Editing an antibody against a plant proteinase inhibitor

The target is a proteinase inhibitor from Pentapetalae, possibly a single domain of it: MSCEGKTSWPELVGVEGEVAEETIERENPTVNVVVVKENAKGDTQFRCNRVRVRVNKNGIVTMTPQIG

The starting antibody Fv, with heavy (HC) and light (LC) chains each numbered sequentially: VH: QVQLQESGPGLVKPSETLSLTCTVSGGSISKLLQYWGWIRQPPGKGLEWIGSISYSGYAKYNPSLKSRVTISVDTSKNQFSLKMNSMTAADTAVYYCARLDLGYDPSGYDYEYLYFAYWGQGTLVTVSS VL: QSALTQPPSVSGAPGQRVAISCTGSSASLGYPDGVHWYQQLPRTAPKLLIYGASNRPSGVPDRFSGSQSGTSASLVITGLQPEDEADYFCQSYDTNLKAYVFGTGTKVTVL

This is the structural model for those sequences.
């Protein structure tokens, strides 16, 4: 299944989560960003309209944000 | 125990700007994944989310209201505020401030959506000439 | 049309069981455990009752329980007490509206 627009933001690892959230929403307005703790399990479904942004205790993105 | 208290005028003239402040006590506006929000309820009706803000000043708004709403935060005073332009009679409502939390499941999941964990007592704002 | 629909009212005698439905869509209730519930006593602010579909915060009696299946959710009150007479709202995030949304509200009357 292919999703619309940009699907992955490897350049945002190490960026503050709120900056990443704003960037993702601007670059792909079809997605909803969900900011979660880096170890959050999340549900098992794949969703074209969701990007999880995983942050550490300092609010820094630790994993590549991507559609899923 | 965090407590929230709304303050501001109870009467606003049509076309003017509403300005409300929420003062937080028993906790601080300082944590990741906690957000500070405004909700309104017209008399006898349901609840409408207006918007929310993080401690660092990142705000999100209900798209239906976004063009006339600004939310700001002052962490040194432990306060956050709402400005809503171009008020009309349809904006008459009780306005609540609240803290939004990301859910936590004992099995270790965080929930992906926020819920309104603590609410202020509310303040009635009437728009009338 | 409301993003989350609830019955306008339900009633029961003290000690009985009542259930309140919250019906949404793939946009408003498509994510698991995405529904939350609030109790609003007369002339007071809403108070969190259930979060993440089924979790009770500290201080909420265990006679309140919640569940979610598909795009529908339910709040159940067992052992109904006179102090449970209030308005009850479900809440979620709607991915099409990009907004937090509240249900239409249900008045619980204790007979």
């Amino acid at each position: 299944m292919s999703c619309e627009g940009k699907t992955s933001w490897p350049e945002l690892v190490g960026v503050e989560g709120e900056v990443a959230e704003e960037t993702i929403e601007r670059e792909n307005p079809t997605v909803n960003v969900v900011v979660v703790k880096e170890n959050a399990k999340g549900d098992t479904q794949f969703r074209c309209n969701r990007v999880r942004v995983r942050v550490n205790k300092n609010g820094i993105v630790t994993m590549t944000p991507q559609i899923g | 125990q965090v407590q929230l208290q709304e303050s501001g005028p109870g009467l606003v003239k049509p076309s003017e700007t509403l300005s409300l402040t929420c003062t937080v006590s028993g906790g601080s506006i300082s944590k990741l994944l906690q957000y500070w929000g405004w909700i309104r309820q017209p008399p006898g009706k349901g609840l409408e989310w207006i918007g929310s803000i993080s401690y660092s000043g990142y705000a999100k708004y209900n798209p239906s209201l976004k063009s006339r709403v600004t939310i700001s935060v002052d962490t040194s005073k432990n306060q956050f505020s709402l400005k809503m332009n171009s008020m009309t009679a349809a904006d008459t409502a009780v306005y609540y401030c609240a803290r939004l939390d990301l859910g936590y499941d004992p099995s270790g999941y965080d929930y992906e959506y926020l819920y309104f964990a603590y609410w202020g007592q509310g303040t009635l704002v009437t728009v009338s000439s | 049309q409301s993003a989350l629909t609830q019955p306008p009212s339900v009633s029961g005698a003290p000690g009985q069981r009542v259930a309140i439905s919250c019906t949404g869509s793939s946009a408003s209730l498509g994510y698991p455990d995405g529904v939350h519930w609030y109790q609003q006593l007369p002339r007071t602010a809403p108070k969190l009752l259930i979060y993440g579909a089924s979790n009770r915060p500290s201080g909420v009696p265990d006679r309140f329980s919640g569940s979610q299946s598909g795009t529908s959710a339910s709040l159940v009150i067992t052992g109904l007490q006179p102090e449970d007479e209030a308005d009850y709202f479900c809440q979620s995030y709607d991915t099409n509206l990009k907004a937090y949304v509240f249900g239409t509200g249900t008045k619980v009357t204790v007979l």

All structures and binding effects here were predicted from computer models, not measured.

The first variant combined HC S54T and LC G30K, and owing to these edits the predicted complex weakened greatly. HC Ser54 had hydrogen-bonded to target Glu18, and the backbone of LC Gly30 to target Arg47. The variant had no reliable binding pose, so the cause was unclear, though a lysine near Arg47 could be repelled. The starting design remained the incumbent, the best so far.

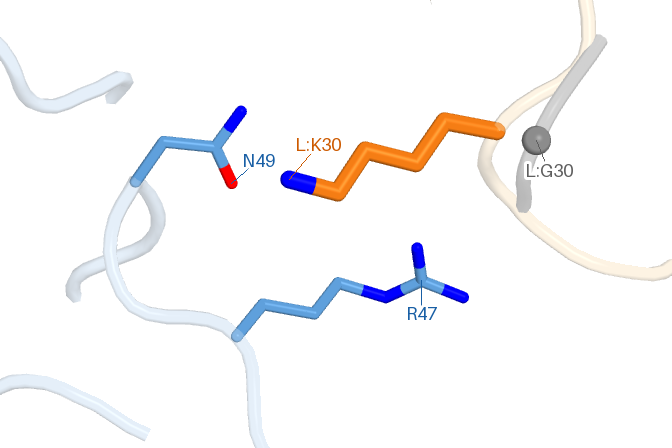
LC G30K near target Arg47 and Asn49, overlaid on the earlier pose, with the old side chain gray, the new one orange and target residues blue. Each close-up shows one of several predicted models, with close polar atoms joined by dashes; the text goes by what most predictions agree on, which may be fewer bonds.

HC S56R and Y58R appeared to improve predicted binding. HC Ser56 had hydrogen-bonded to target Glu18, whereas Arg56 lay against it and formed a salt bridge with Glu16. HC Tyr58 had rested on the target's helical Glu18, Glu21 and Glu22 and hydrogen-bonded to Glu25; Arg58 made salt bridges with Glu21 and Glu25. Long, positive side chains plausibly suited this acidic patch, though neither edit was tested alone. This variant became the incumbent.

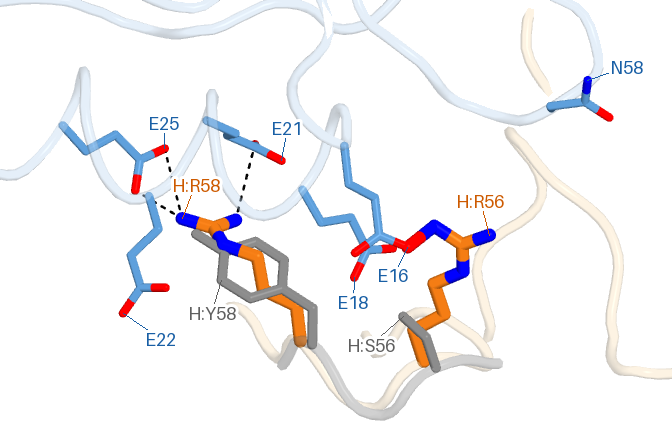
HC S56R and Y58R beside target Glu16, Glu18, Glu21, Glu22 and Glu25.

Under HC L33K and L102T, predicted binding was worse. HC Leu33 had packed against target Val35 and Lys37, but Lys33 only grazed Val35 and Val55. Thr102 lost the leucine's faint contact with target Val35 and Val36, and the antibody shifted on the target. A charge may have been a poor substitute for leucine on this valine-rich strand. The incumbent stayed.

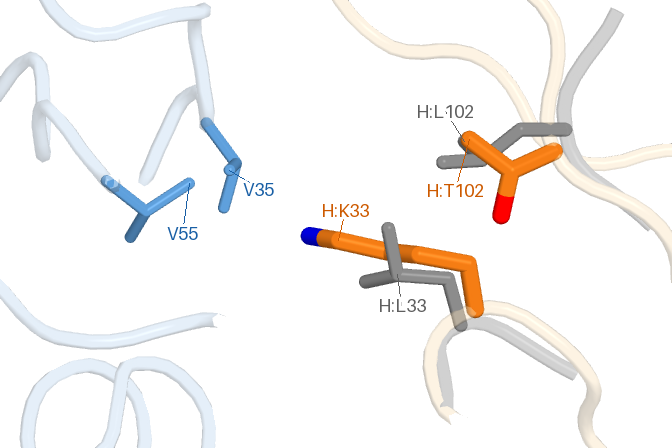
HC L33K and L102T near target Val35 and Val55, with the old binder overlaid on the new pose.

With HC S54H and Y109F, the modelled complex seemed far more loosely bound. The edits removed the serine that bonded to target Glu18 and the hydroxyl of a tyrosine resting on target Gly42. No dependable pose emerged to explain the drop, and both were discarded.

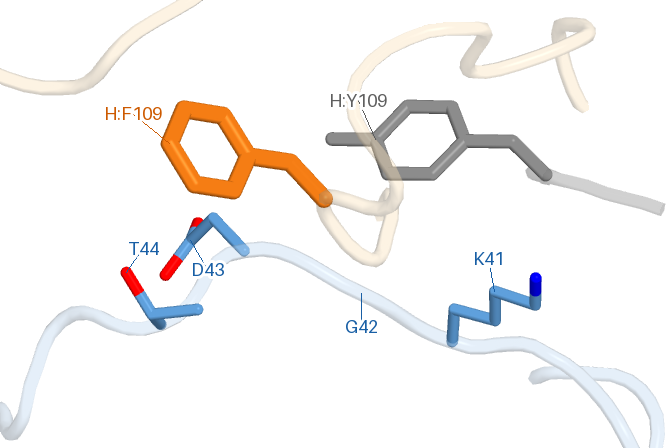
HC Y109F by target Lys41, Gly42, Asp43 and Thr44, overlaid on the earlier pose.

Upon HC R56Y and LC P32R, the complex was predicted to form much less readily. HC Tyr56 still lay against target Glu18 but could not replace the salt bridge to Glu16. LC Pro32 had sat against target Asp43 and Gln45, while Arg32 merely brushed Gln45, and the neighbouring LC Gly30 lost its bond to target Arg47. Either the missing charge or a disturbed light-chain loop could have been responsible. Neither edit was kept.

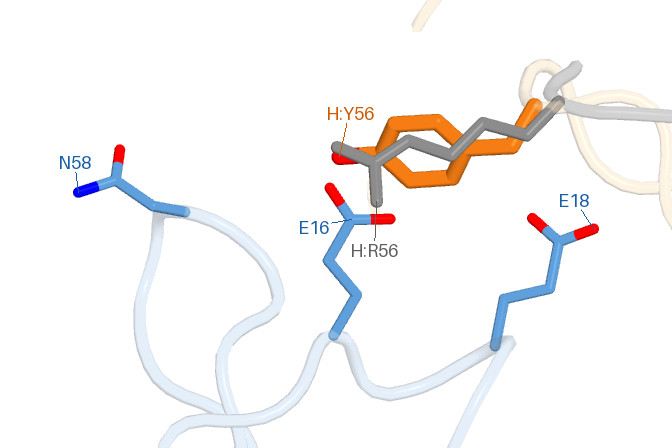
HC R56Y near target Glu16, Glu18 and Asn58.

Owing to HC Y35A and Y109F, the computed complex weakened sharply. HC Tyr35 had only skimmed target Val35, and HC Tyr109 had rested on Gly42; neither replacement held a lasting contact. LC Tyr93 and Thr95 also lost contacts with target Asn32. Perhaps Tyr35 supported the surrounding loops, although Y109F could also have been at fault. The incumbent stood.

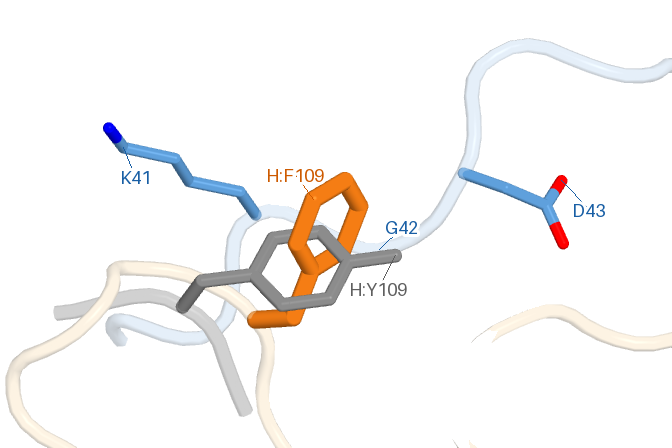
HC Y109F near target Lys41, Gly42 and Asp43.

HC R58N and LC T95N appeared to impair predicted binding severely. HC Arg58 had paired with target Glu21 and Glu25, and LC Thr95 had made a backbone hydrogen bond to target Asn32. Asparagine lacks arginine's reach and charge, but without a trustworthy pose that explanation remained a guess. The pair was dropped.

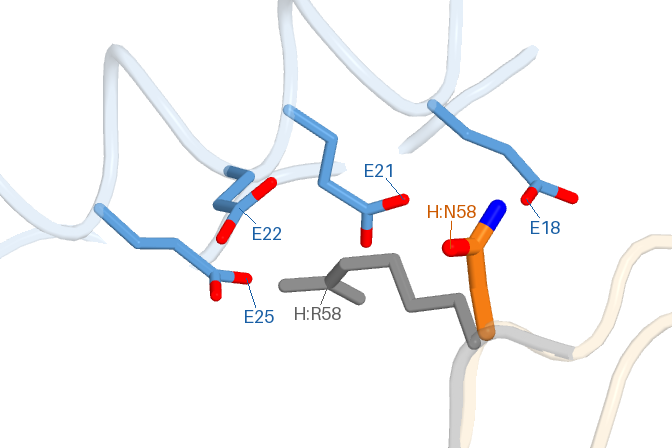
HC R58N facing target Glu18, Glu21, Glu22 and Glu25, overlaid on the earlier pose.

Under HC Y35H and G108S, predicted binding was far worse. HC His35 lost the tyrosine's slight contact with target Val35, while Ser108, like the glycine, hardly reached target Lys41. Farther off, LC Tyr93 stopped packing on target Asn32, and LC Lys98 lost its bond to the Pro29 backbone. The edited residues' own contacts explained little, hinting at an effect on loop shape. The incumbent was unchanged.

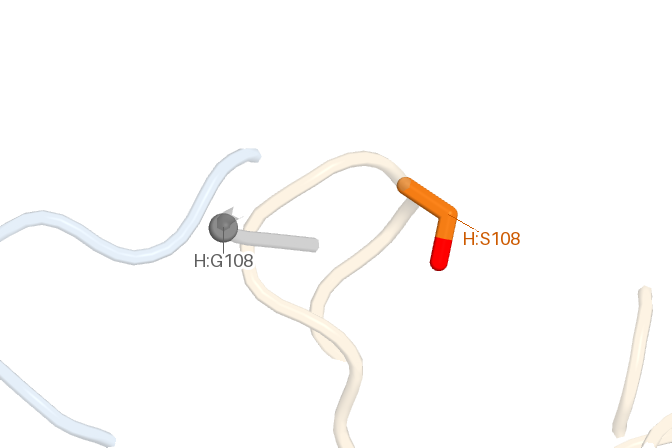
HC G108S, with the old binder overlaid on the new pose and no target residue close enough to draw.

With HC L32F and L102Q, the modelled complex seemed more tightly bound. HC Leu32 had touched target Asn58 and Gly59, and the larger Phe32 spread across Val55, Lys57 and Gly59. Gln102 turned a marginal contact into a hydrogen bond with the backbone of target Val35. A broad ring and an amide long enough to reach the strand could each have helped. Both were carried into the new incumbent.

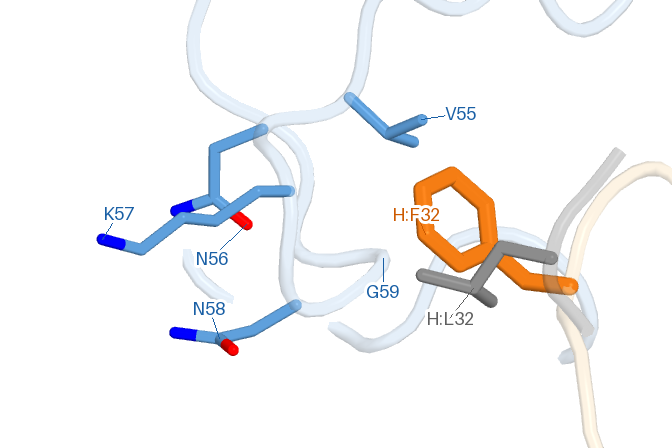
HC L32F beside the target stretch from Val55 to Gly59.

Upon HC K60S, the complex was predicted to form far less readily. HC Lys60 had made salt bridges with target Glu21 and Glu25, whereas the short, neutral serine had no stable contact. As a lone edit, this was the clearest evidence that the acidic helix favored a long, positive partner. Lysine was retained.

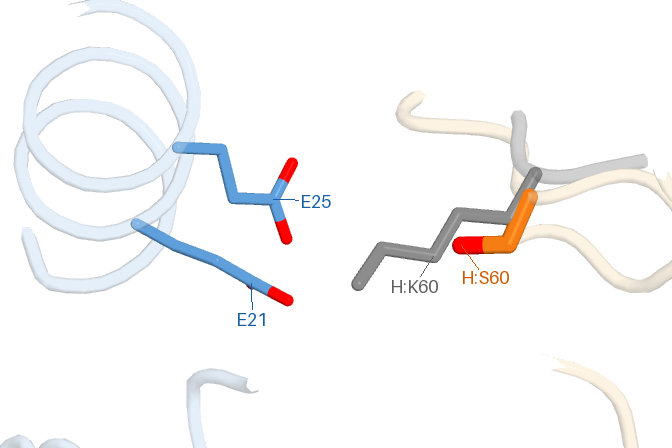
HC K60S opposite target Glu21 and Glu25.

Following LC T95S, the predicted complex stayed about as strong as before. Ser95 kept the backbone hydrogen bond to target Asn32, gave up threonine's packing there and added a hydrogen bond to target Asn49. The gains and losses may have cancelled, and the incumbent kept its threonine.

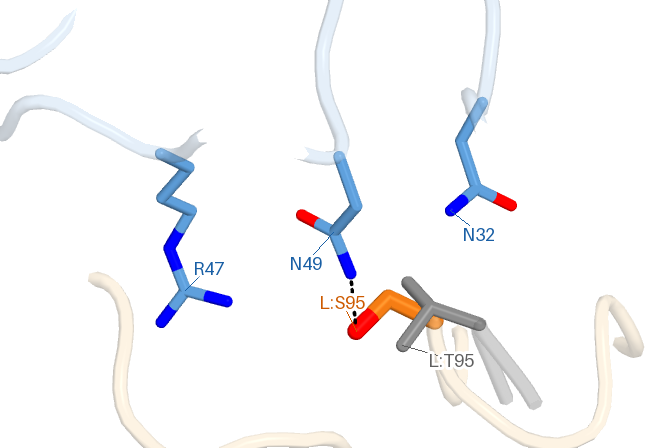
LC T95S among target Asn32, Arg47 and Asn49.

LC Y31F and Y93M appeared to impair predicted binding. LC Phe31 still lay on target Arg47 but no longer on Arg50. LC Tyr93 had both packed against and hydrogen-bonded to target Asn32, and methionine did neither. That loss seemed the likelier cause, since the Arg50 contact had also vanished under T95S without evident cost. Both tyrosines stayed.

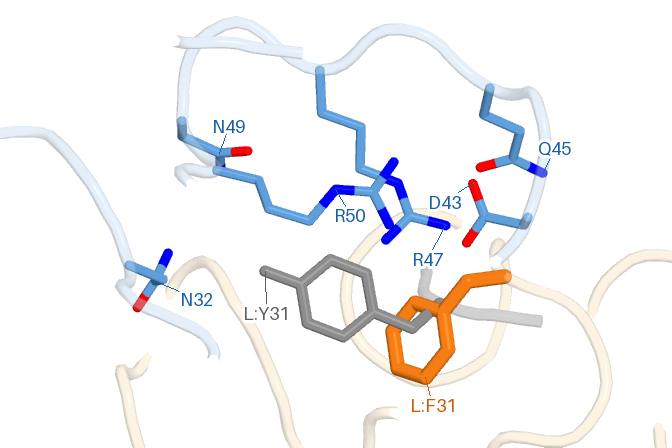
LC Y31F near target Asn32, Arg47 and Arg50.

Under HC K60T and LC P32R, predicted binding was much worse. Like serine, HC Thr60 lost the salt bridges to target Glu21 and Glu25, which alone might have explained the result. LC Arg32 also failed to replace proline's packing on target Asp43 and Gln45. The incumbent held.

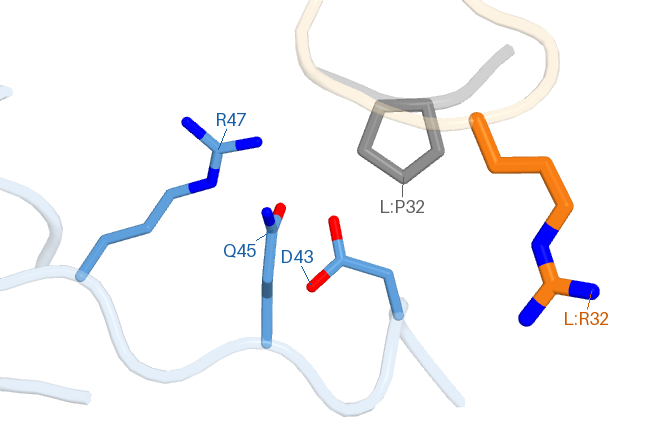
LC P32R near target Asp43, Gln45 and Arg47.

With HC L33D and G108S, the modelled complex seemed far more loosely bound. HC Asp33 lost leucine's packing on target Val35 and scarcely touched Lys37, despite their opposite charges. HC Ser108 again only skimmed target Lys41. Charges of both signs had now fared poorly at HC position 33, suggesting a need for nonpolar contact, though each came with another edit. This variant was set aside.

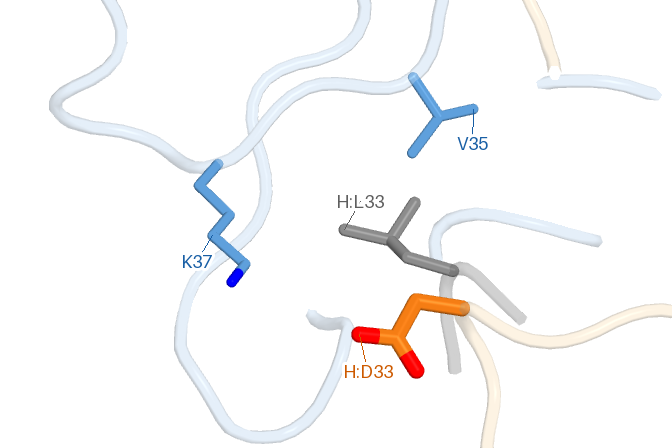
HC L33D beside target Val35 and Lys37.

Upon HC D110F, the complex was predicted to form more readily. HC Asp110 had touched target Val36 and Ala40 and made a backbone-to-backbone hydrogen bond with Lys41. Phe110 kept all of this and also packed against target Lys41, Gly42 and Arg52. The ring probably covered this partly nonpolar surface better than a small carboxylate, which is costly to strip of water. This variant became the incumbent.

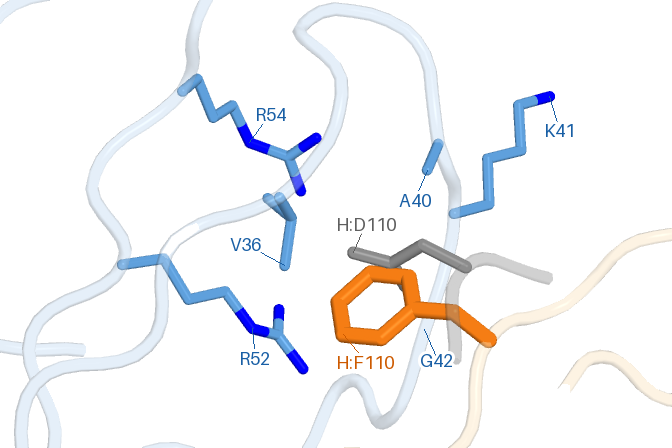
HC D110F among target Val36, Ala40, Lys41, Gly42, Arg52 and Arg54.

The best design overall carried HC L32F, S56R, Y58R, L102Q and D110F. It was predicted to bind far better than the start, with a confidently modelled interface.

Its sequence: VH: QVQLQESGPGLVKPSETLSLTCTVSGGSISKFLQYWGWIRQPPGKGLEWIGSISYRGRAKYNPSLKSRVTISVDTSKNQFSLKMNSMTAADTAVYYCARLDQGYDPSGYFYEYLYFAYWGQGTLVTVSS VL: QSALTQPPSVSGAPGQRVAISCTGSSASLGYPDGVHWYQQLPRTAPKLLIYGASNRPSGVPDRFSGSQSGTSASLVITGLQPEDEADYFCQSYDTNLKAYVFGTGTKVTVL

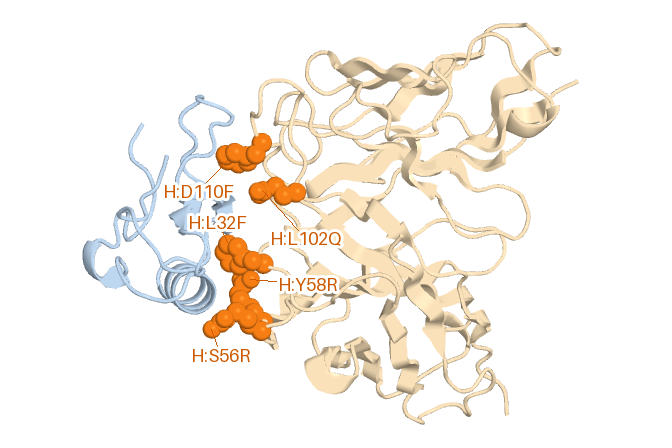
The whole final complex, with the target pale blue, the binder pale orange and the changed side chains as orange spheres.

The predictions favored long, positive side chains at HC 56, 58 and 60, facing target Glu16, Glu21 and Glu25, with HC Ser54 bonding to Glu18. They favored nonpolar packing from HC Phe32 by target Val55 and Gly59, HC Leu33 on Val35 and HC Phe110 over Val36 and the Ala40 to Gly42 loop, with HC Gln102 bonding to the Val35 backbone. LC Tyr93 and a small hydroxyl residue at LC 95 suited target Asn32. HC Glu112, never edited, paired with target Arg50 and Arg52.

The clearest thing to avoid was a short, neutral residue at HC 60. On the weaker evidence of paired edits, the predictions also disfavored charge at HC 33, losing the arginines at HC 56 and 58, enlarging HC Ser54, and replacing HC Tyr35, Gly108 or Tyr109, or LC Gly30, Pro32 or Tyr93.